The target was a YD repeat-containing protein from Rhodobacterales.

Target sequence: MSNIWTCDGDAAGEQWMGLFNAAGISRVRKVDREFQWLETILMNPVRTERMIVPAPDPENITELLETGADTYDFTIEQPDGSFERYVGYDRLTGDTTVIDDVVLDNTAYAYDVVNEAGEIVRSREGRQFISRDLRIFLFGESWDKSTPENVFSALPVEFLELGEVGFFPNQPLYDCGATMSSYEVSQ

Starting binder sequence: GPRLIIIKFKVEGESEDDDEDDVNVDEDDISEDERYVLFFASLLDFMVEDGFKKSMILEIGRQAEEFLKALNNEEALKEYKEVMKEVKELLQ

Backbone model:
């Protein structure tokens, strides 16, 4: 399972995503409007990954949706201080899929993850979905480029909205106050 | 305004990609309704530990309770109310 929420103190279009396995929450990711992985909080033990900003070629949902393709080249600082570079692309296939009354655009992707020594440590490709309304990517099918017969699948099957958004039109906006947002870095 | 959206995945196969594996639930004996209780418990515990604002944690807790009421599972709802009691004690 995953969930998505927003915080009032965040920049417009920023979202938080929680990923959940059998033991509960496994990671929380903050993304921006373009789905850049600004920060990831990994669980058990708690540790943090951060995107190096600015990226040479950041993830760009706007470009993907407008042109049908987006290349990317960005770097993540690992909890141990090492760096991993993500180089790849997304493209719209031109197909759509409807799941639980949610219309999704089908995508295809491929990327390499490169360590500081210039070695490819992971090489993935597959198919995902994008929701234009939620402005997020959703898992689909993926495989290692070297073993494409070993397909992993995590297809979305249900979308559930908690609460009625209209119930709180006049309530104060939520302030998340997350620990990571309490660290102030002058830019 | 703020939205809480739950996305459920059907997982098949094995992935060496960390984030794809992080939505994989084990095949086990627990019901889907008990899975929702675990989901909300772990989300609320994360929010308390990470220092989310008390009013947001309580509102997420309230929305989760309304969702669980709609499932018509009294045992799951009772278990969830114990979770919320513990969460409220941590928030003081």
């Amino acid at each position: 399972m995953s969930n998505i929420w927003t915080c009032d103190g965040d920049a417009a279009g920023e979202q938080w995503m929680g990923l959940f396995n059998a033991a509960g929450i496994s990671r929380v990711r903050k993304v921006d409007r373009e789905f850049q992985w600004l920060e990831t909080i990994l669980m058990n033990p708690v540790r943090t990954e951060r995107m190096i900003v600015p990226a040479p070629d950041p993830e760009n949902i706007t470009e993907l949706l407008e042109t049908g393709a987006d290349t990317y080249d960005f770097t993540i600082e690992q909890p141990d201080g090492s760096f991993e570079r993500y180089v790849g692309y997304d493209r719209l296939t031109g197909d759509t899929t409807v799941i639980d009354d949610v219309v999704l655009d089908n995508t295809a992707y491929a990327y390499d993850v490169v360590n500081e020594a210039g070695e490819i440590v992971r090489s993935r490709e597959g198919r995902q979905f994008i929701s234009r309304d939620l402005r997020i990517f959703l898992f689909g099918e993926s495989w290692d480029k070297s073993t494409p017969e070993n397909v992993f699948s995590a297809l979305p099957v249900e979308f559930l909205e908690l609460g009625e958004v209209g119930f709180f039109p006049n309530q104060p906006l939520y302030d998340c106050g997350a620990t990571m947002s309490s660290y102030e870095v002058s830019q | 305004g703020p939205r809480l959206i739950i996305i459920k995945f059907k997982v098949e196969g094995e992935s060496e990609d960390d984030d794809e594996d992080d939505v994989n639930v084990d095949e086990d004996d627990i019901s889907e309704d008990e899975r929702y209780v675990l989901f909300f418990a772990s989300l609320l515990d994360f929010m308390v530990e990470d220092g989310f604002k008390k009013s947001m944690i309580l509102e997420i807790g309230r929305q989760a309770e309304e969702f669980l009421k709609a499932l018509n599972n009294e045992e799951a709802l009772k278990e969830y109310k114990e979770v919320m009691k513990e969460v409220k004690e941590l928030l003081q």

Every structure and binding effect described here was predicted by computation, and none was measured.

The first variant combined Leu4→Trp and Phe46→Met in the binder, and its predicted interface was less stable than that of the starting design. In the binder's strand, Leu4 had packed against target Leu162 and shared a backbone hydrogen bond with it. In the first helix, Phe46 had covered target Trp5, Ile25, Val28, Ile41 and Met43. The variant could not be placed reliably on the target, so its contacts offered no explanation, and neither substitution could be blamed alone.

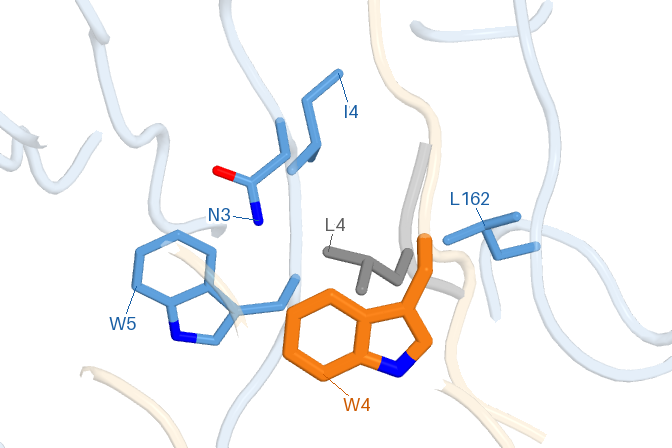
Leu4→Trp near target Asn3, Trp5 and Leu162, with the old side chain gray, the new one orange and target residues blue. The close-ups each come from a single predicted structure, whose polar contacts are dashed; the text follows the consensus of the predictions, so the two can differ.

With Asp26→Gly, predicted binding stayed put. This binder loop aspartate had only grazed target Ala22, and glycine made no lasting contact, suggesting that the side chain contributed little. The starting design remained the incumbent, the best design so far.

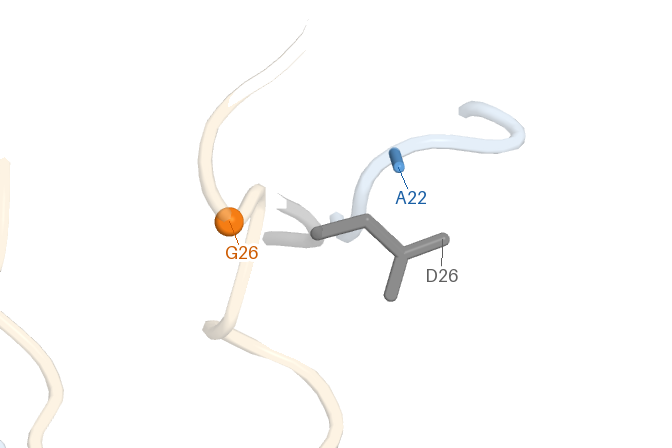
Asp26→Gly beside target Ala22.

The Pro2→Val variant was predicted to bind more tightly than the incumbent and replaced it. Both residues rested against target Tyr174 from the binder's N-terminal loop. Elsewhere, binder Ile5 gained packing on target Glu161 and binder Val23 on target Met1, while binder Met56 left target Tyr174. Removing proline's backbone constraint may have let the adjoining strand settle differently.

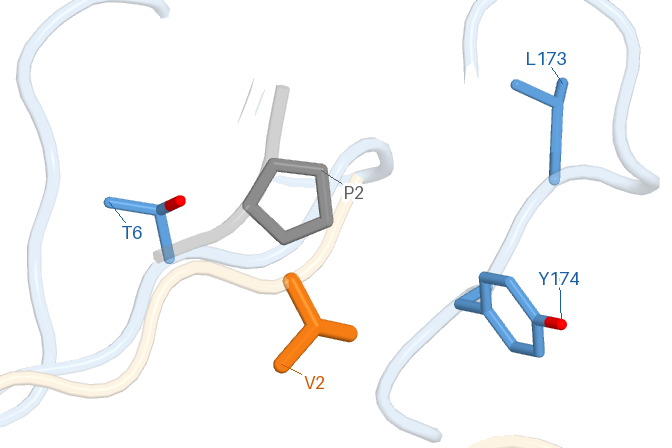
Pro2→Val with target Thr6, Leu173 and Tyr174.

For the binder carrying Phe39→Met, modelled association was favored over the incumbent, and the substitution was kept. Phenylalanine in the first helix had touched target Met1, Asn3 and Phe20; methionine retained Met1 and Phe20, and binder Leu4 gained contact with target Trp5. A flexible hydrophobic chain may have fitted this surface more easily than a rigid ring.

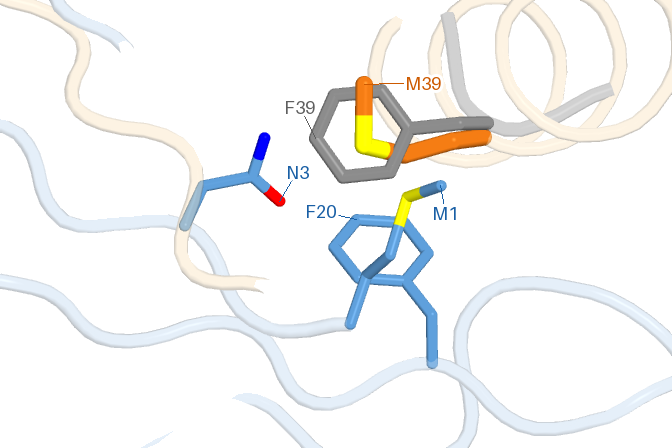
Phe39→Met with target Met1, Asn3 and Phe20.

After Val2→Ile, the computed interface was about as stable as before, so valine stayed. Isoleucine gave up the packing on target Tyr174 and merely brushed target Gly163, Glu164 and Val165. The tyrosine contact therefore seemed dispensable at this position.

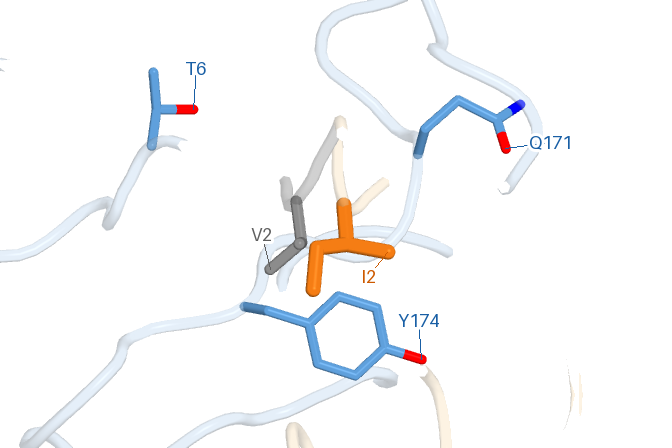
Val2→Ile near target Thr6, Gln171 and Tyr174.

With Phe9→His and Asp50→Phe together, predicted binding went up, and both were carried forward. In the binder's strand, Phe9 had lain against target Met1, Phe139, Ala154, Leu155 and Pro156. Histidine kept the Met1 contact and formed hydrogen bonds to target Ser2 and the backbone of target Ala154. In the first helix, Asp50 had scarcely reached the target, whereas phenylalanine packed against target Ile41, Val46 and Tyr183. The new polar bonds, the added hydrophobic cover or both could have been responsible.

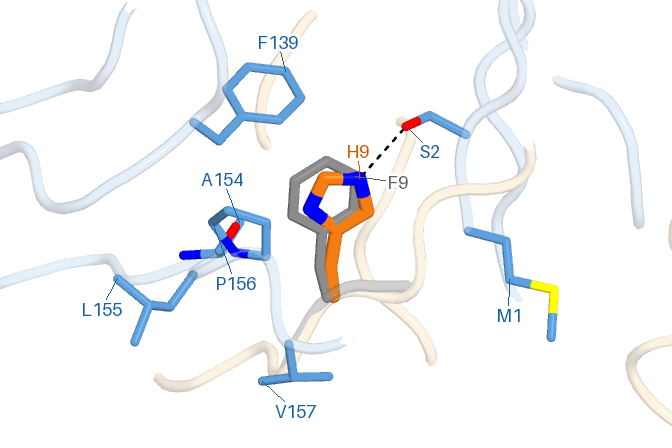
Phe9→His among target Met1, Ser2, Phe139 and Ala154.

The Lys53→Arg variant was expected to bind about as tightly as the incumbent and was set aside. Both loop residues packed against target Asp175 and formed a salt bridge with it. Arginine hydrogen-bonded to that residue's backbone, while lysine's backbone bond to target Cys176 disappeared. Preserving the charge pair was consistent with the even result.

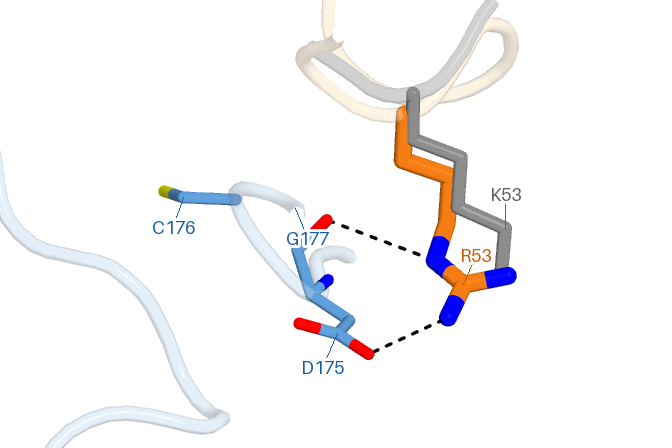
Lys53→Arg beside target Asp175, Cys176 and Gly177.

For the binder carrying Leu4→Val, Ile6→Leu and Ser42→Met, predicted association was strongly disfavored relative to the incumbent. Both strand positions kept their backbone hydrogen bonds, but the shorter Val4 lost leucine's packing on target Asn3, Trp5 and Leu162, while Leu6 added packing on target Met1 and Leu160. In the first helix, Ser42 had hydrogen-bonded to the backbone of target Ile25; methionine lost that bond and lay against target Met1, Phe20 and Gly24. The salt bridge from binder Lys8 to target Glu158 also broke. The new packing apparently could not offset these losses, though no single substitution was isolated as the cause.

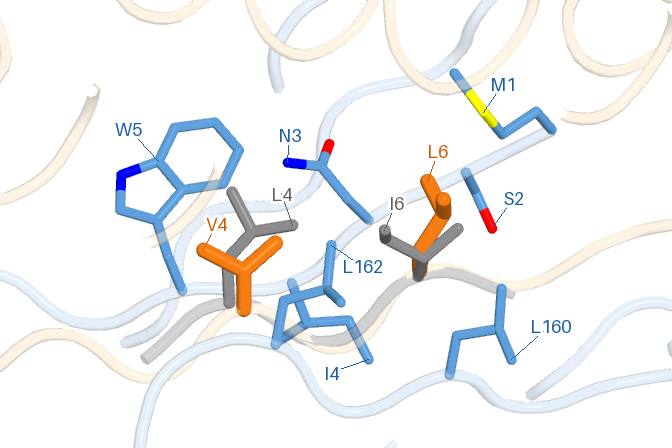
Leu4→Val and Ile6→Leu with target Met1, Asn3, Trp5, Leu160 and Leu162.

After Asp22→Phe, Lys53→Pro and Met56→Asp, the modelled interface was more stable, and this variant became the incumbent. Binder loop residue Asp22 had made a salt bridge to target Arg27 and backbone bonds to target Phe20, Asn21 and Ser26. Phenylalanine instead occupied a hydrophobic patch of target Leu19, Phe139, Phe152 and Ala154. Pro53 abandoned lysine's contacts around target Asp175. In the second helix, position 56 moved from target Tyr174 and Cys176 to target Cys7, and bonded to the backbone of target Asp8 despite the neighboring like charge. Covering the hydrophobic patch was a plausible source of the gain, but the three substitutions were tested only together.

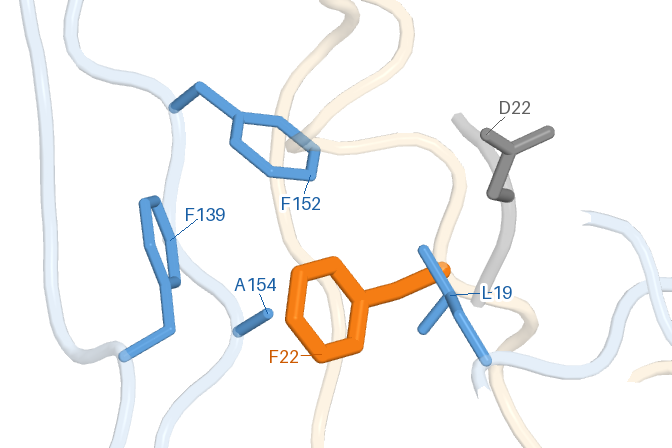
Asp22→Phe with target Leu19, Phe139, Phe152 and Ala154, the old binder superimposed on the new pose.

With Tyr36→Phe and Asp56→His, predicted binding went down, and neither was kept. Position 36, in the first helix, still touched target Met1 and Leu160 without its hydroxyl. His56 packed against target Cys7 and Cys176 but lost the bond to target Asp8, and binder Gly1 and Arg3 lost hydrogen bonds to target Thr6. Those polar losses may have mattered, although a role for the hydroxyl could not be excluded.

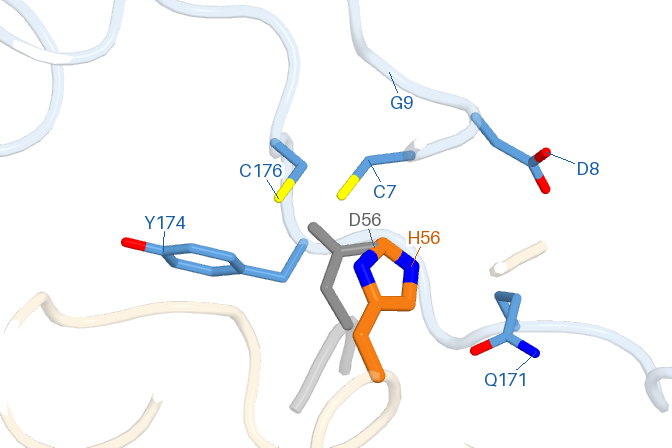
Asp56→His near target Cys7, Asp8 and Cys176.

The variant with Asp18→Pro, Glu20→Phe and Phe22→Leu was predicted to bind more tightly than the incumbent and succeeded it. All three lay in the binder's long loop. Pro18 lost aspartate's contact with target Leu42. Binder Phe20 gave up glutamate's salt bridge to target Arg124 and hydrogen bond to target Ser142, but stayed against target Phe139 and Phe152, while the smaller Leu22 retained target Leu19 and Phe139. Binder Val23 gained backbone bonds to target Met1 and Phe20. Together, the changes may have matched the loop better to this largely aromatic surface.

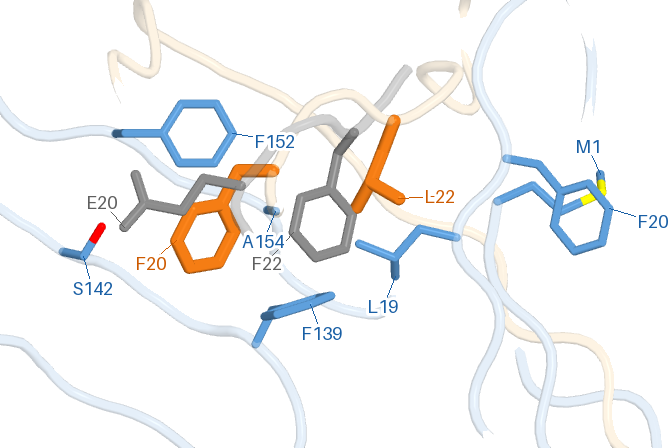
Phe22→Leu and Glu20→Phe with target Leu19, Phe139, Ser142 and Phe152.

For the binder carrying Lys10→Asp, Phe46→Asp and Asp56→Val, computed association was heavily disfavored relative to the incumbent. Strand position 10 kept its backbone bond to target Leu155. Val56 touched target Cys7 and Tyr174 but lost the bond to target Asp8. Phe46 had covered target Ile25, Val28, Ile41 and Met43, whereas aspartate reached only Ile25, through packing and a hydrogen bond to its backbone. Replacing a ring with a charge on this nonpolar patch was the likeliest cost, though the other substitutions may have contributed.

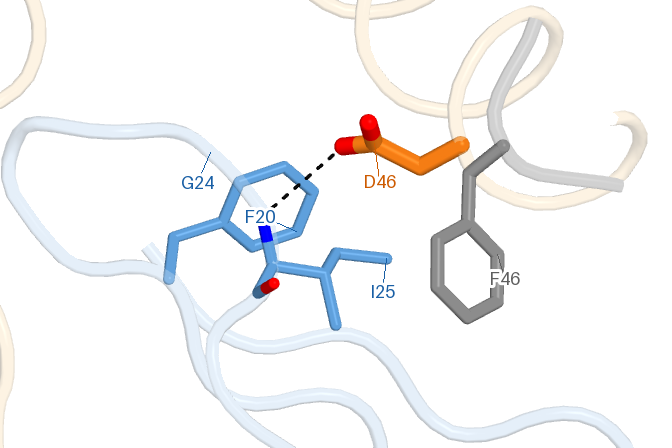
Phe46→Asp with target Phe20, Gly24 and Ile25, the old binder superimposed on the new pose.

After Glu12→Arg, the predicted interface was about as stable as before, and glutamate stayed. Either residue joined the binder's strand to target Ser153 through a backbone hydrogen bond, which probably explained why reversing the side chain's charge mattered so little.

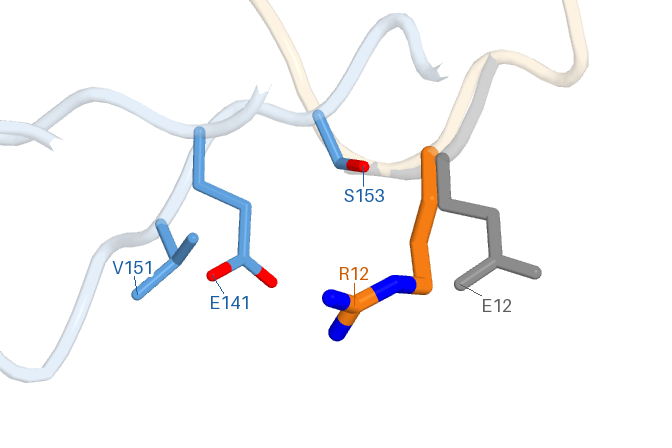
Glu12→Arg near target Glu141, Val151 and Ser153.

With Val2→Ser, His9→Gln and Phe20→Trp, modelled binding fell, and the incumbent stood. Binder position 2 remained at the fringe of the interface, and Trp20 met target Phe139 and Phe152 as phenylalanine had. Gln9 still bonded to target Ser2 and packed against target Ala154 and Leu155, but lost histidine's Met1 contact and its bond to the Ala154 backbone. Binder Val23 also lost its backbone bonds to target Met1 and Phe20. The glutamine or the bulkier tryptophan may have unsettled this region.

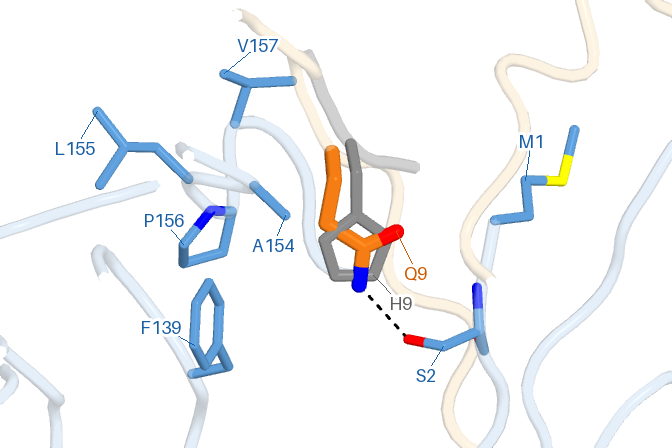
His9→Gln among target Met1, Ser2, Ala154 and Leu155.

The Asp56→Asn variant was computed to bind about as tightly as the incumbent and was not adopted. Asparagine preserved the packing on target Cys7 and the bond to the backbone of target Asp8. Removing the like-charge pairing brought no clear benefit, suggesting that the repulsion had cost little.

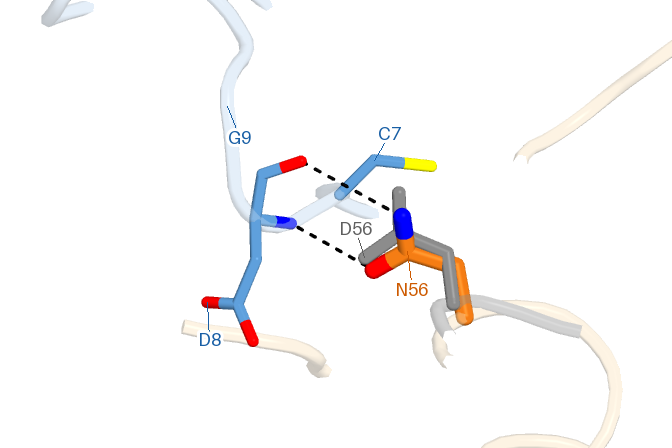
Asp56→Asn beside target Cys7, Asp8 and Gly9.

For the binder carrying Ser15→Ala, predicted association was on par with the incumbent, so serine stayed. Both small loop residues rested against target Phe152, a contact that apparently did not need the hydroxyl.

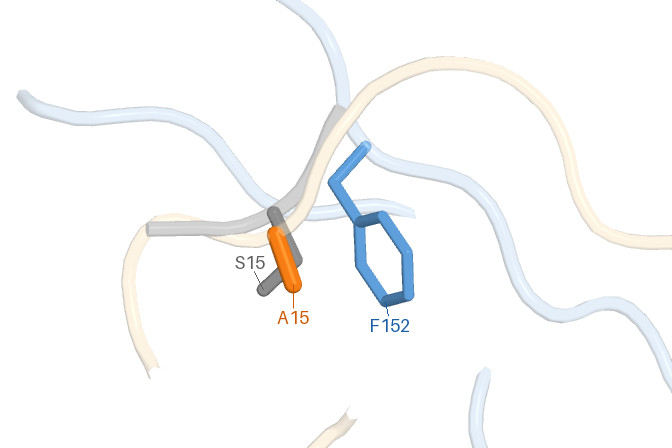
Ser15→Ala beside target Phe152.

The best design overall was the variant that introduced Asp18→Pro, Glu20→Phe and Phe22→Leu. Relative to the start, it carried Pro2→Val, Phe9→His, Asp18→Pro, Glu20→Phe, Asp22→Leu, Phe39→Met, Asp50→Phe, Lys53→Pro and Met56→Asp. Its predicted binding was far better than the starting design's, and its interface was modelled with confidence.

Final binder sequence: GVRLIIIKHKVEGESEDPDFDLVNVDEDDISEDERYVLMFASLLDFMVEFGFPKSDILEIGRQAEEFLKALNNEEALKEYKEVMKEVKELLQ

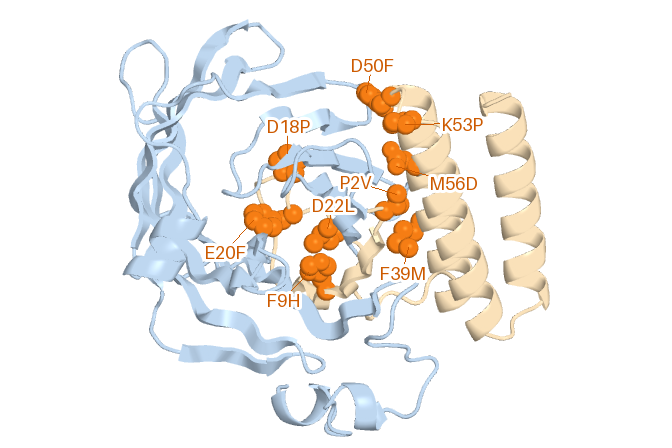
The whole final complex, with the target pale blue, the binder pale orange and side chains that differ from the start as orange spheres.

The predictions favored a binder whose strand, from position 3 to 12, paired through its backbone with target Ser2, Ile4 and Thr6 and with the target stretch from Ser153 to Leu162. Along it, the preferred design had hydrophobic residues at positions 4 to 7, including leucine at 4, and a histidine at 9 that both packed and hydrogen-bonded. In the first helix, the predictions favored flexible methionine at 39, a small hydrogen-bonding serine at 42, and phenylalanines at 46 and 50 over the nonpolar surface around target Ile41 and Met43. In the long loop, they favored phenylalanine at 20 and leucine at 22 against target Leu19, Phe139 and Phe152. At binder position 56, aspartate and asparagine served about equally in bonding to the backbone of target Asp8.

Among the retained substitutions, only Pro2→Val and Phe39→Met showed a predicted benefit on their own; the rest were supported as combinations. The single substitutions tried at binder positions 12, 15, 26 and 53 made little difference. The predictions argued against combinations that replaced binder Leu4 or Phe46, especially with a charge at 46, or that sacrificed the hydrogen bonds made by binder positions 9, 42 and 56.